Scientist: The binder covers a patch made mostly of loops, with exposed hydrophobic side chains and acidic residues at the edges. The target is a hydrogenase maturation protease from Verrucomicrobiota: MRAIIGGVGYINLSDSSVGPIAVDALKNEPWPEHVKVDDLSYGPISVVHNFVEASPRYERMILITAADFGAKPPALRWHRWPAILPNPEEVQARVVEAATGVIDWKNLLVILQQFEVLPGEVYVLAVQPVKTDFGMNLSPGVAALLPEILRMARELALGNISETNATQPSAVQA

The starting design is a 63-residue minibinder: SNYTEEETQAFAELMAERVERRAKDKGRDPRDVAREQMMSAGKASGDVEIALKILEYLLKIFG

The two are predicted to dock like this:
Amino acid sequence: MRAIIGGVGYINLSDSSVGPIAVDALKNEPWPEHVKVDDLSYGPISVVHNFVEASPRYERMILITAADFGAKPPALRWHRWPAILPNPEEVQARVVEAATGVIDWKNLLVILQQFEVLPGEVYVLAVQPVKTDFGMNLSPGVAALLPEILRMARELALGNISETNATQPSAVQA
Amino acid sequence: SNYTEEETQAFAELMAERVERRAKDKGRDPRDVAREQMMSAGKASGDVEIALKILEYLLKIFG
Repeated sequence: MRAIIGGVGYINLSDSSVGPIAVDALKNEPWPEHVKVDDLSYGPISVVHNFVEASPRYERMILITAADFGAKPPALRWHRWPAILPNPEEVQARVVEAATGVIDWKNLLVILQQFEVLPGEVYVLAVQPVKTDFGMNLSPGVAALLPEILRMARELALGNISETNATQPSAVQA
Repeated sequence: SNYTEEETQAFAELMAERVERRAKDKGRDPRDVAREQMMSAGKASGDVEIALKILEYLLKIFG
């Protein structure tokens, strides 16, 4: 199964950079030819172009990002993205925002779906951040999660984790 | 977040290497990468004024 492990984030907002940081680390590992590891932190329309040109097309996507899922930080959780398009007015608003170059992980998924290149299996590997103000480094708490983030991303990409085997969120006390 | 001029410049200098690496990886102009990153960071942080100041320094670094 053709898979991509993608990271989305902002290299200068502390824990919001966890996606790109994780992907940079994962790129240094050996991968089978059917698994791509890539930083997707650029204009979502340009990401659509990348996905259109992938041969074969991506069938599974693991998206690593900081996100607010209501947990006490730091926390790590994955879920399957339901791939349900919002109403057309919301889709249009997200496309307009993406056309300005603004990077947002939800916009990316909606836009990939709108342009019919969203993989049939999308897993969001979300990190509840401790710190999101300007800064070049992960907080100690989120940094301590990095080995587990890399392990989960690998297992999801290789198909070793499924919806029926959902991993419970974990918090690392730094 | 409130940063001094010197802190903002130092932050941009640290960012410049990462921006250039991302630009090289994607075959893109580092100035365009910088604009995307700082527009996105400004929205996400709510600190648009600081984001624009950092962008000014990055654009100077890249010429």

How do they meet?

Colleague: The binder's first helix lies against the target's Ile11, Asn12 and Met136, its second against Tyr10, Leu13 and Tyr42, and its third against Phe134. All structures and outcomes here are computed, and no binder has been made or tested. Each variant is compared with the reference, the best design so far.

Scientist: Are R28W and I54W together expected to enhance or reduce affinity?

Colleague: Expected to reduce it. The binder's Arg28 only grazes the target's Tyr42, while its Ile54 rests on Phe134. The variant has no reliable pose, so neither tryptophan can be singled out.

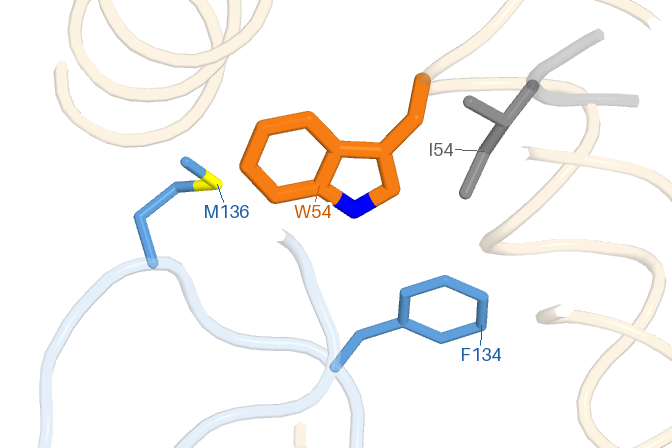
I54W near the target's Phe134 and Met136, with the old side chain gray, the new one orange and target residues blue. Only one of the repeated predictions is pictured each time, with dashes for its possible hydrogen bonds; the discussion ignores those that don't recur across predictions.

Scientist: Is the binder worse after F11W with R28S?

Colleague: Yes, it is predicted to bind worse. The binder's Phe11 fits against the target's Asn12, Phe134, Gly135 and Met136. Tryptophan may be too bulky there, but the pose is uncertain, and losing Arg28 could also matter.

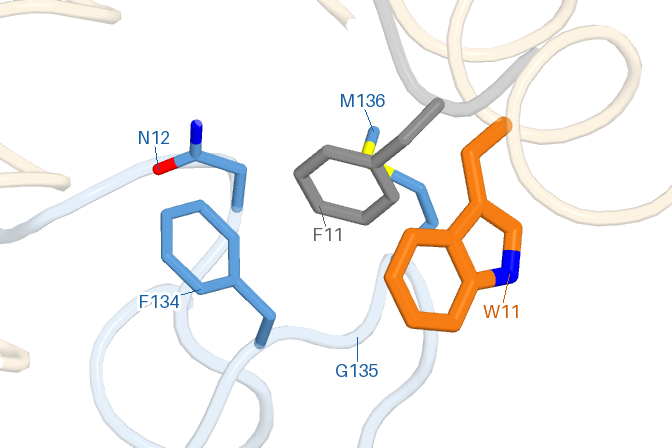
F11W beside the target's Asn12, Phe134, Gly135 and Met136.

Scientist: Does Q37F sacrifice binding strength?

Colleague: No, predicted strength is about the same. The binder's Gln37 hydrogen-bonds to the backbone of the target's Ser41. Phenylalanine instead packs against Ile11 and makes a backbone hydrogen bond to Asn12. Gains and losses elsewhere seem to cancel, and the starting design remains the reference.

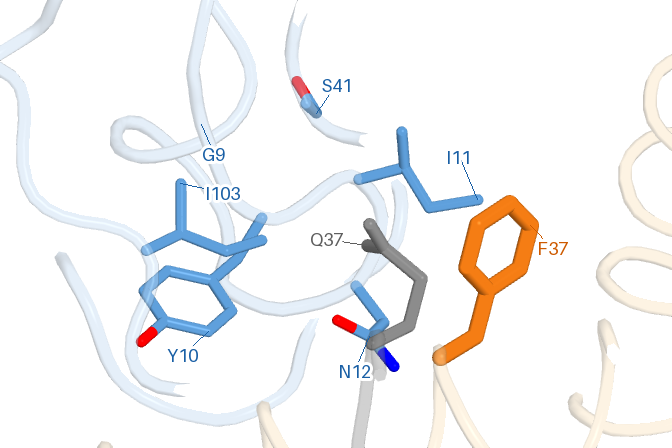
Q37F among the target's Ile11, Asn12 and Ser41.

Scientist: Does the R22M variant bind more tightly or more loosely?

Colleague: Far more tightly, in the prediction. The binder's Arg22, on the first helix, gives up a salt bridge with the target's Asp39, and methionine settles against Ile11. Covering hydrophobic surface probably repays more than a charge pair that competes with water. This becomes the reference.

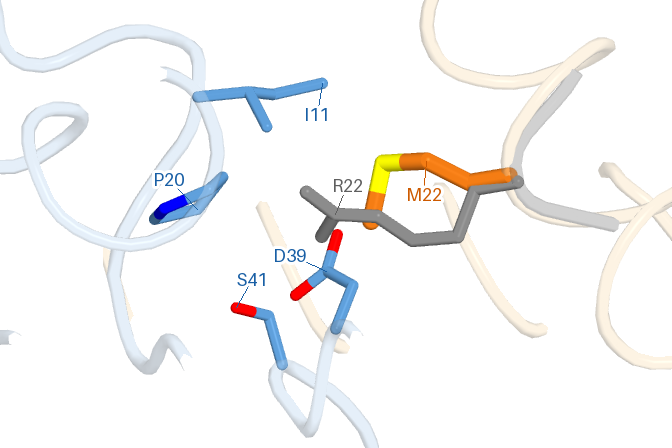
R22M near the target's Ile11 and Asp39.

Scientist: Should I prioritize R18L with K26R?

Colleague: No, predicted binding falls sharply. In the reference, the binder's Arg18 lies against the target's Ile11, while its Lys26 pairs with Asp38, hydrogen-bonds to the Asp39 backbone and touches Tyr42. No dependable pose emerges to show which change hurts.

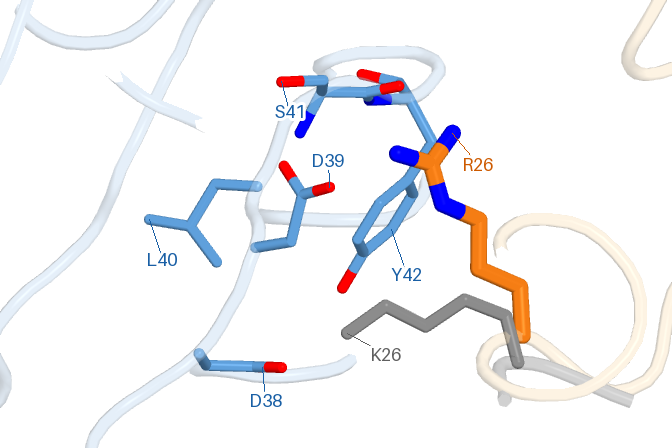
K26R near the target's Asp38, Asp39 and Tyr42, with the variant laid onto the earlier design's pose.

Scientist: Is S45W expected to raise or lower affinity?

Colleague: Expected to lower it greatly. The binder's Ser45, on the second helix, sits against the target's Leu13. There may be no room for tryptophan, though the variant's placement is too uncertain to confirm that.

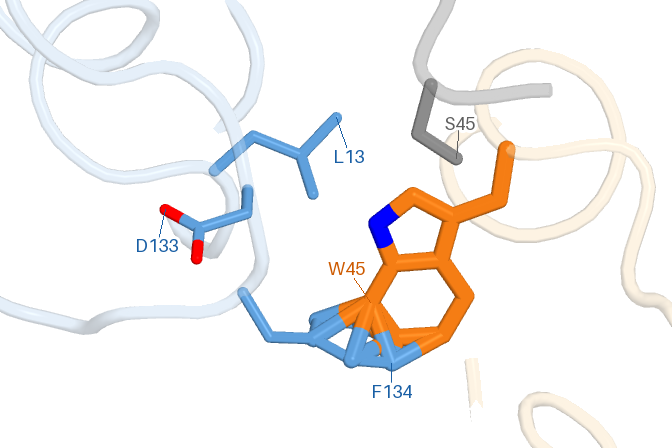
S45W beside the target's Leu13, Asp133 and Phe134.

Scientist: Do F11V and A44L make a worse binder?

Colleague: Yes, a worse one as modelled. Valine keeps only the target's Phe134 out of the surface that Phe11 covers. Leucine retains Ala44's contact with the target's Tyr10 and adds Leu13, but the binder's Tyr3 loses its hydrogen bond to the Phe134 backbone. Valine may be too short, although it isn't tried alone.

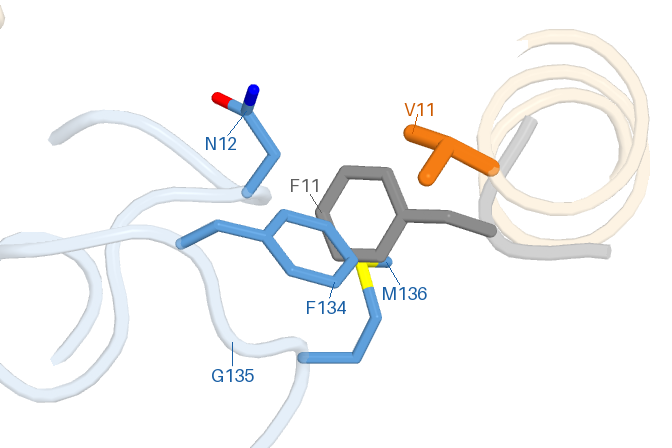
F11V facing the target's Asn12, Phe134, Gly135 and Met136.

Scientist: Does E36Q cost binding strength?

Colleague: Yes, predicted strength drops. The binder's Glu36, on the second helix, touches the target's Tyr42 and hydrogen-bonds to the Gly43 backbone. Glutamine keeps Tyr42 and reaches Ile103, but bonds to the Gly101 backbone instead. The carboxylate's original bond may be worth more than these additions.

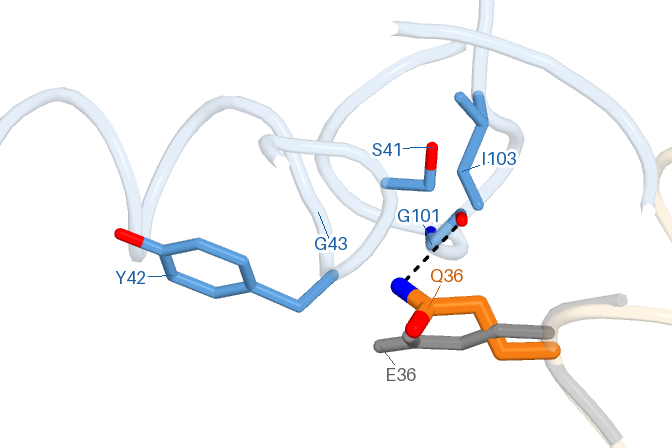
E36Q among the target's Tyr42, Gly43, Gly101 and Ile103.

Scientist: Is binding tighter or looser with A41N?

Colleague: Much looser, by prediction. The binder's Ala41 nestles against the target's Leu13. Asparagine hydrogen-bonds to Asn12 instead, and the binder's Gln37, Met38 and Asp47 each lose a contact. A larger, polar group probably disrupts a close fit.

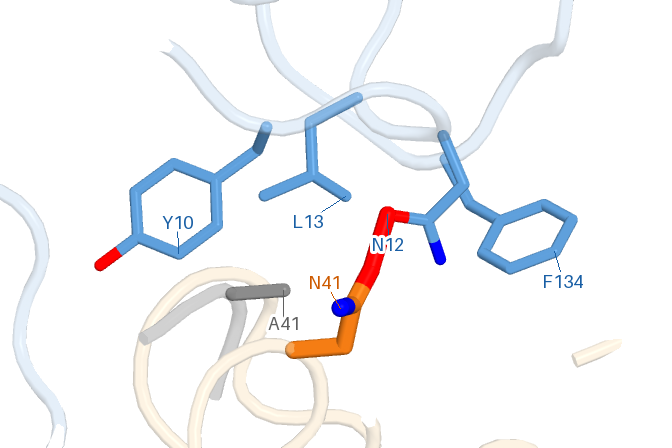
A41N beside the target's Asn12 and Leu13.

Scientist: Does F11M deserve priority?

Colleague: Yes, predicted binding rises. Methionine keeps phenylalanine's contacts with the target's Phe134, Gly135 and Met136, dropping Asn12. The contacts alone don't explain the gain, but a long, flexible chain may follow this loop better than a rigid ring. The reference now carries R22M and F11M.

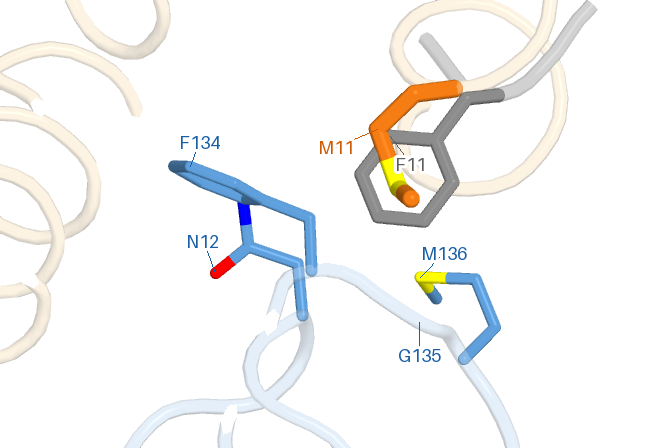
F11M against the target's Phe134, Gly135 and Met136.

Scientist: Is L14R expected to enhance or reduce affinity?

Colleague: Expected to reduce it. Arginine touches the target's Met136 as the binder's Leu14 does, but the pose shifts. The binder's Arg18 gains a salt bridge with Asp39, while its Met15 leaves Met136, its Met22 leaves Ile11 and its Lys26 parts from Asp38. Charge seems ill suited to this hydrophobic spot.

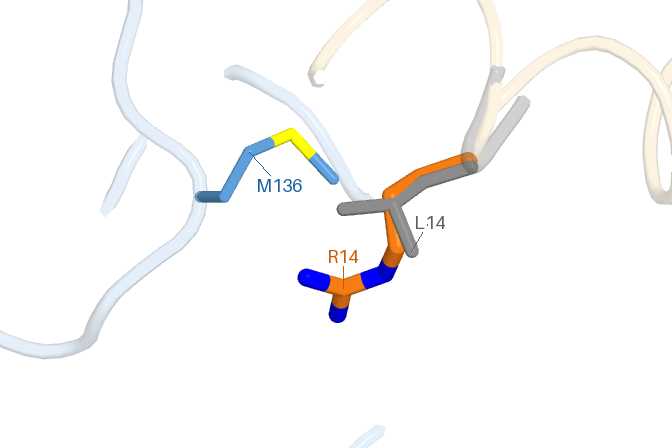
L14R beside the target's Met136, with the old binder laid onto the new pose.

Scientist: Is the binder worse after E36M?

Colleague: Yes, it is predicted to be far worse. Methionine spreads over the target's Tyr42, Gly43, Gly101 and Ile103, but cannot keep glutamate's hydrogen bond to the Gly43 backbone. The binder's Met22 also slips off Ile11. As with glutamine, wider contact apparently fails to replace that bond.

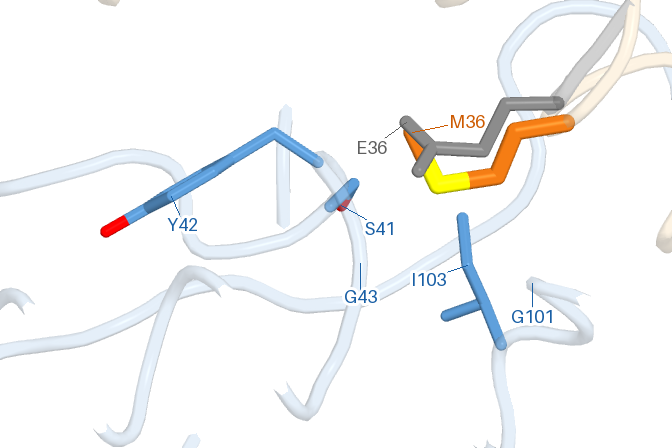
E36M among the target's Tyr42, Gly43, Gly101 and Ile103.

Scientist: Do R18Y and I50Q sacrifice strength?

Colleague: No, computed strength improves. Tyrosine keeps Arg18's contact with the target's Ile11 and trades a salt bridge with Asp24 for a hydrogen bond to Asp39, a plausible fit for a ring with a polar tip. On the third helix, glutamine touches Phe134 as Ile50 does. The binder's Met22 moves from Ile11 to Asp39 and Ser41. Credit can't be divided, and both mutations join the reference.

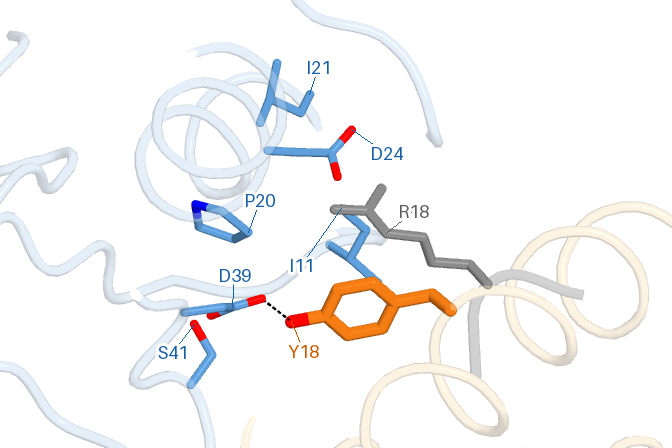
R18Y near the target's Ile11, Asp24 and Asp39.

Scientist: Does Y3V with Y18H bind more tightly or more loosely?

Colleague: Far more loosely, the prediction says. The binder's Tyr3, in the opening loop, touches the target's Phe134 and hydrogen-bonds to its backbone, whereas valine makes no lasting contact. Histidine stays on Ile11 but loses Tyr18's bond to Asp39. Either loss could be responsible.

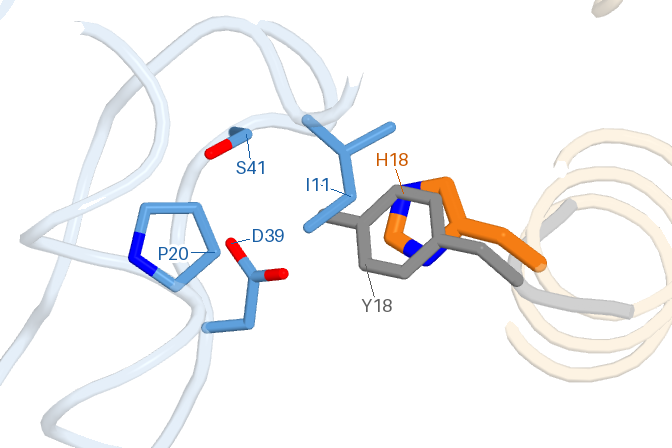
Y18H near the target's Ile11 and Asp39.

Scientist: Should I prioritize K43M?

Colleague: No, predicted binding falls steeply. The binder's Lys43, on the second helix, lies along the target's Glu97 and forms a salt bridge with it. Methionine has similar reach but no charge, so that pairing probably matters, although the variant yields no trustworthy pose.

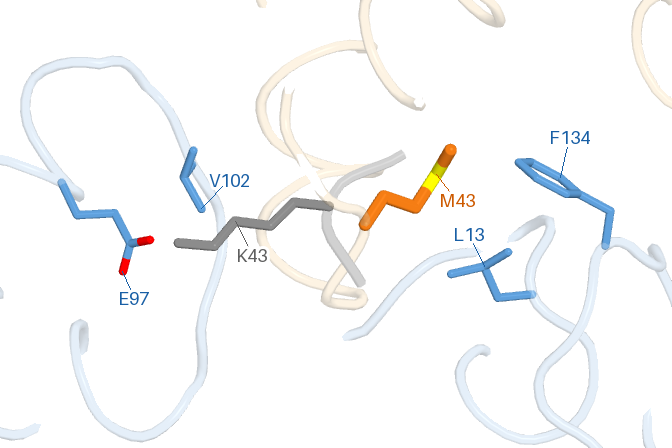
K43M near the target's Glu97, with the variant laid onto the earlier design's pose.

Scientist: Are Y3F and I54M expected to raise or lower affinity?

Colleague: Expected to lower it greatly. The binder's Tyr3 and Ile54 both touch the target's Phe134. Phenylalanine lacks the hydroxyl that presumably bonds to that backbone, but the pose is unresolved and methionine may share the blame.

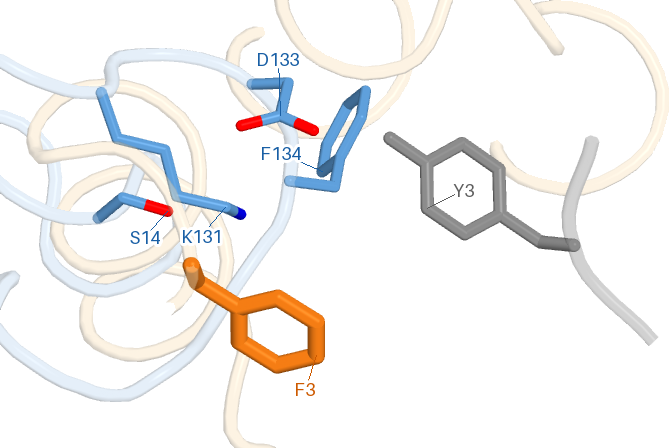
Y3F near the target's Asp133 and Phe134, with the variant laid onto the earlier design's pose.

Scientist: Do D25S and A41V make a worse binder?

Colleague: Yes, far worse as modelled. Serine removes the binder's Asp25 charge from beside the target's Asp38, which should ease repulsion. Valine extends Ala41's contact with Leu13 to the target's Tyr10, Asn12 and Phe134, yet the binder's Tyr3 loses its hydrogen bond. Given the asparagine result, I suspect crowding at 41, though valine isn't isolated.

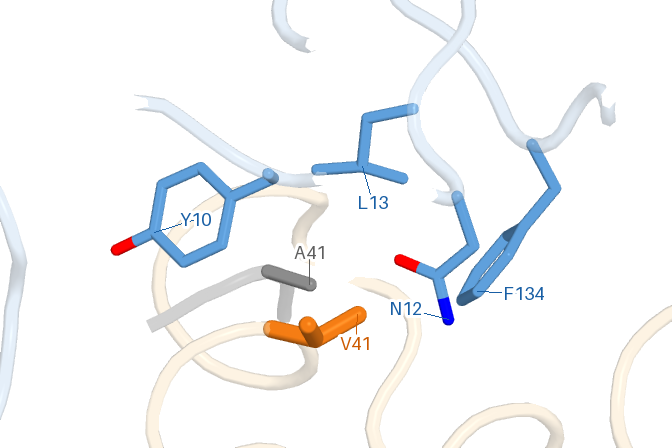
A41V among the target's Tyr10, Asn12, Leu13 and Phe134.

Scientist: Does Q50R sacrifice strength?

Colleague: Yes, a great deal of predicted strength. Arginine touches the target's Phe134 just as glutamine does, but the binder's Glu36 loses its bond to Gly43, and its Met11 and Met39 lose contacts with Asn12 and Thr100. The long, charged chain may unsettle the wider fit; the local contact offers no explanation.

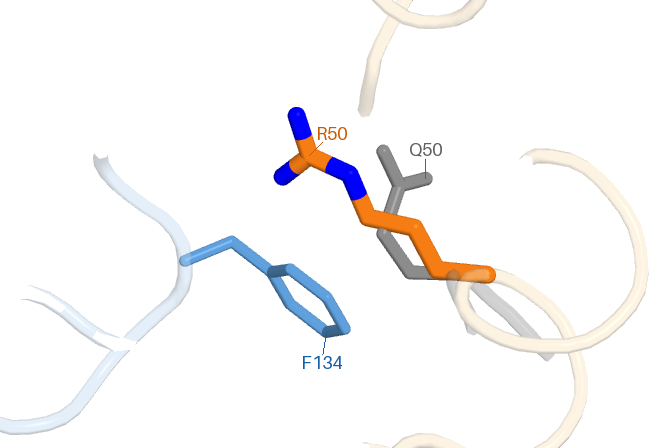
Q50R beside the target's Phe134.

Scientist: Is binding tighter or looser with R21N and E36Y?

Colleague: Predicted to be looser. The binder's Arg21 only brushes the target's Asp24, and asparagine has no stable partner. Tyrosine covers the target's Tyr42, Gly43, Gly101 and Ile103 but loses Glu36's bond to Gly43, while the binder's Lys26 and Ser40 lose bonds to the Asp39 and Ile103 backbones. That echoes the other replacements at 36, though R21N may contribute.

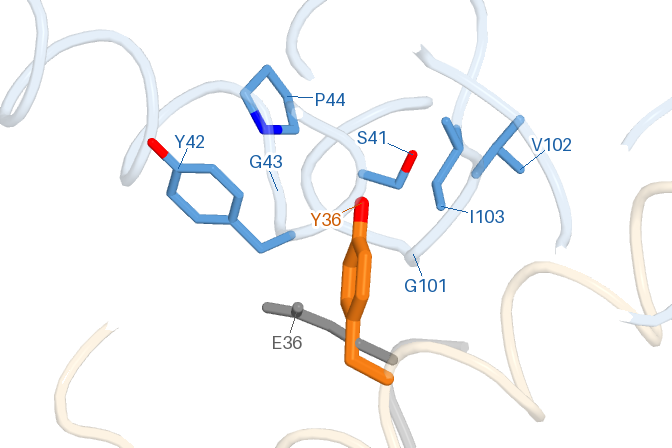
E36Y among the target's Tyr42, Gly43, Gly101 and Ile103.

Scientist: Which design is best overall?

Colleague: The one carrying F11M, R18Y, R22M and I50Q, predicted to bind far better than the start, with a confidently modelled interface: SNYTEEETQAMAELMAEYVERMAKDKGRDPRDVAREQMMSAGKASGDVEQALKILEYLLKIFG

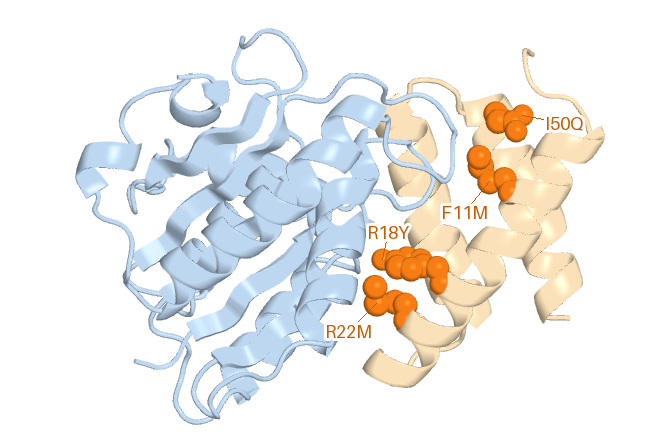
The final complex, with the target pale blue, the binder pale orange and side chains that differ from the start as orange spheres.

Scientist: So what does this target want from a binder?

Colleague: On the binder's first helix, the predictions favor flexible hydrophobic side chains: Met11 against the target's Phe134 to Met136 loop, with Leu14 and Met15 on Met136, and Met22 near Asp39, Ser41 and Tyr42. They also favor Tyr18, bridging the target's Ile11 and Asp39, together with Gln50 on Phe134, though those two are supported only as a pair.

They favor keeping the binder's Glu36 bonded to the Gly43 backbone and its Lys43 paired with Glu97. Its Tyr3 and Ile54 on Phe134, and Lys26 at Asp38, look worth keeping too, on evidence from double mutations only. Binder positions 41 and 45, facing the target's Leu13, seem to need small side chains.

They disfavor bulk at those two positions, arginine at 14 or 50, and trading the Gly43 hydrogen bond for broader packing. On this surface, touching more of the target does not by itself improve predicted binding.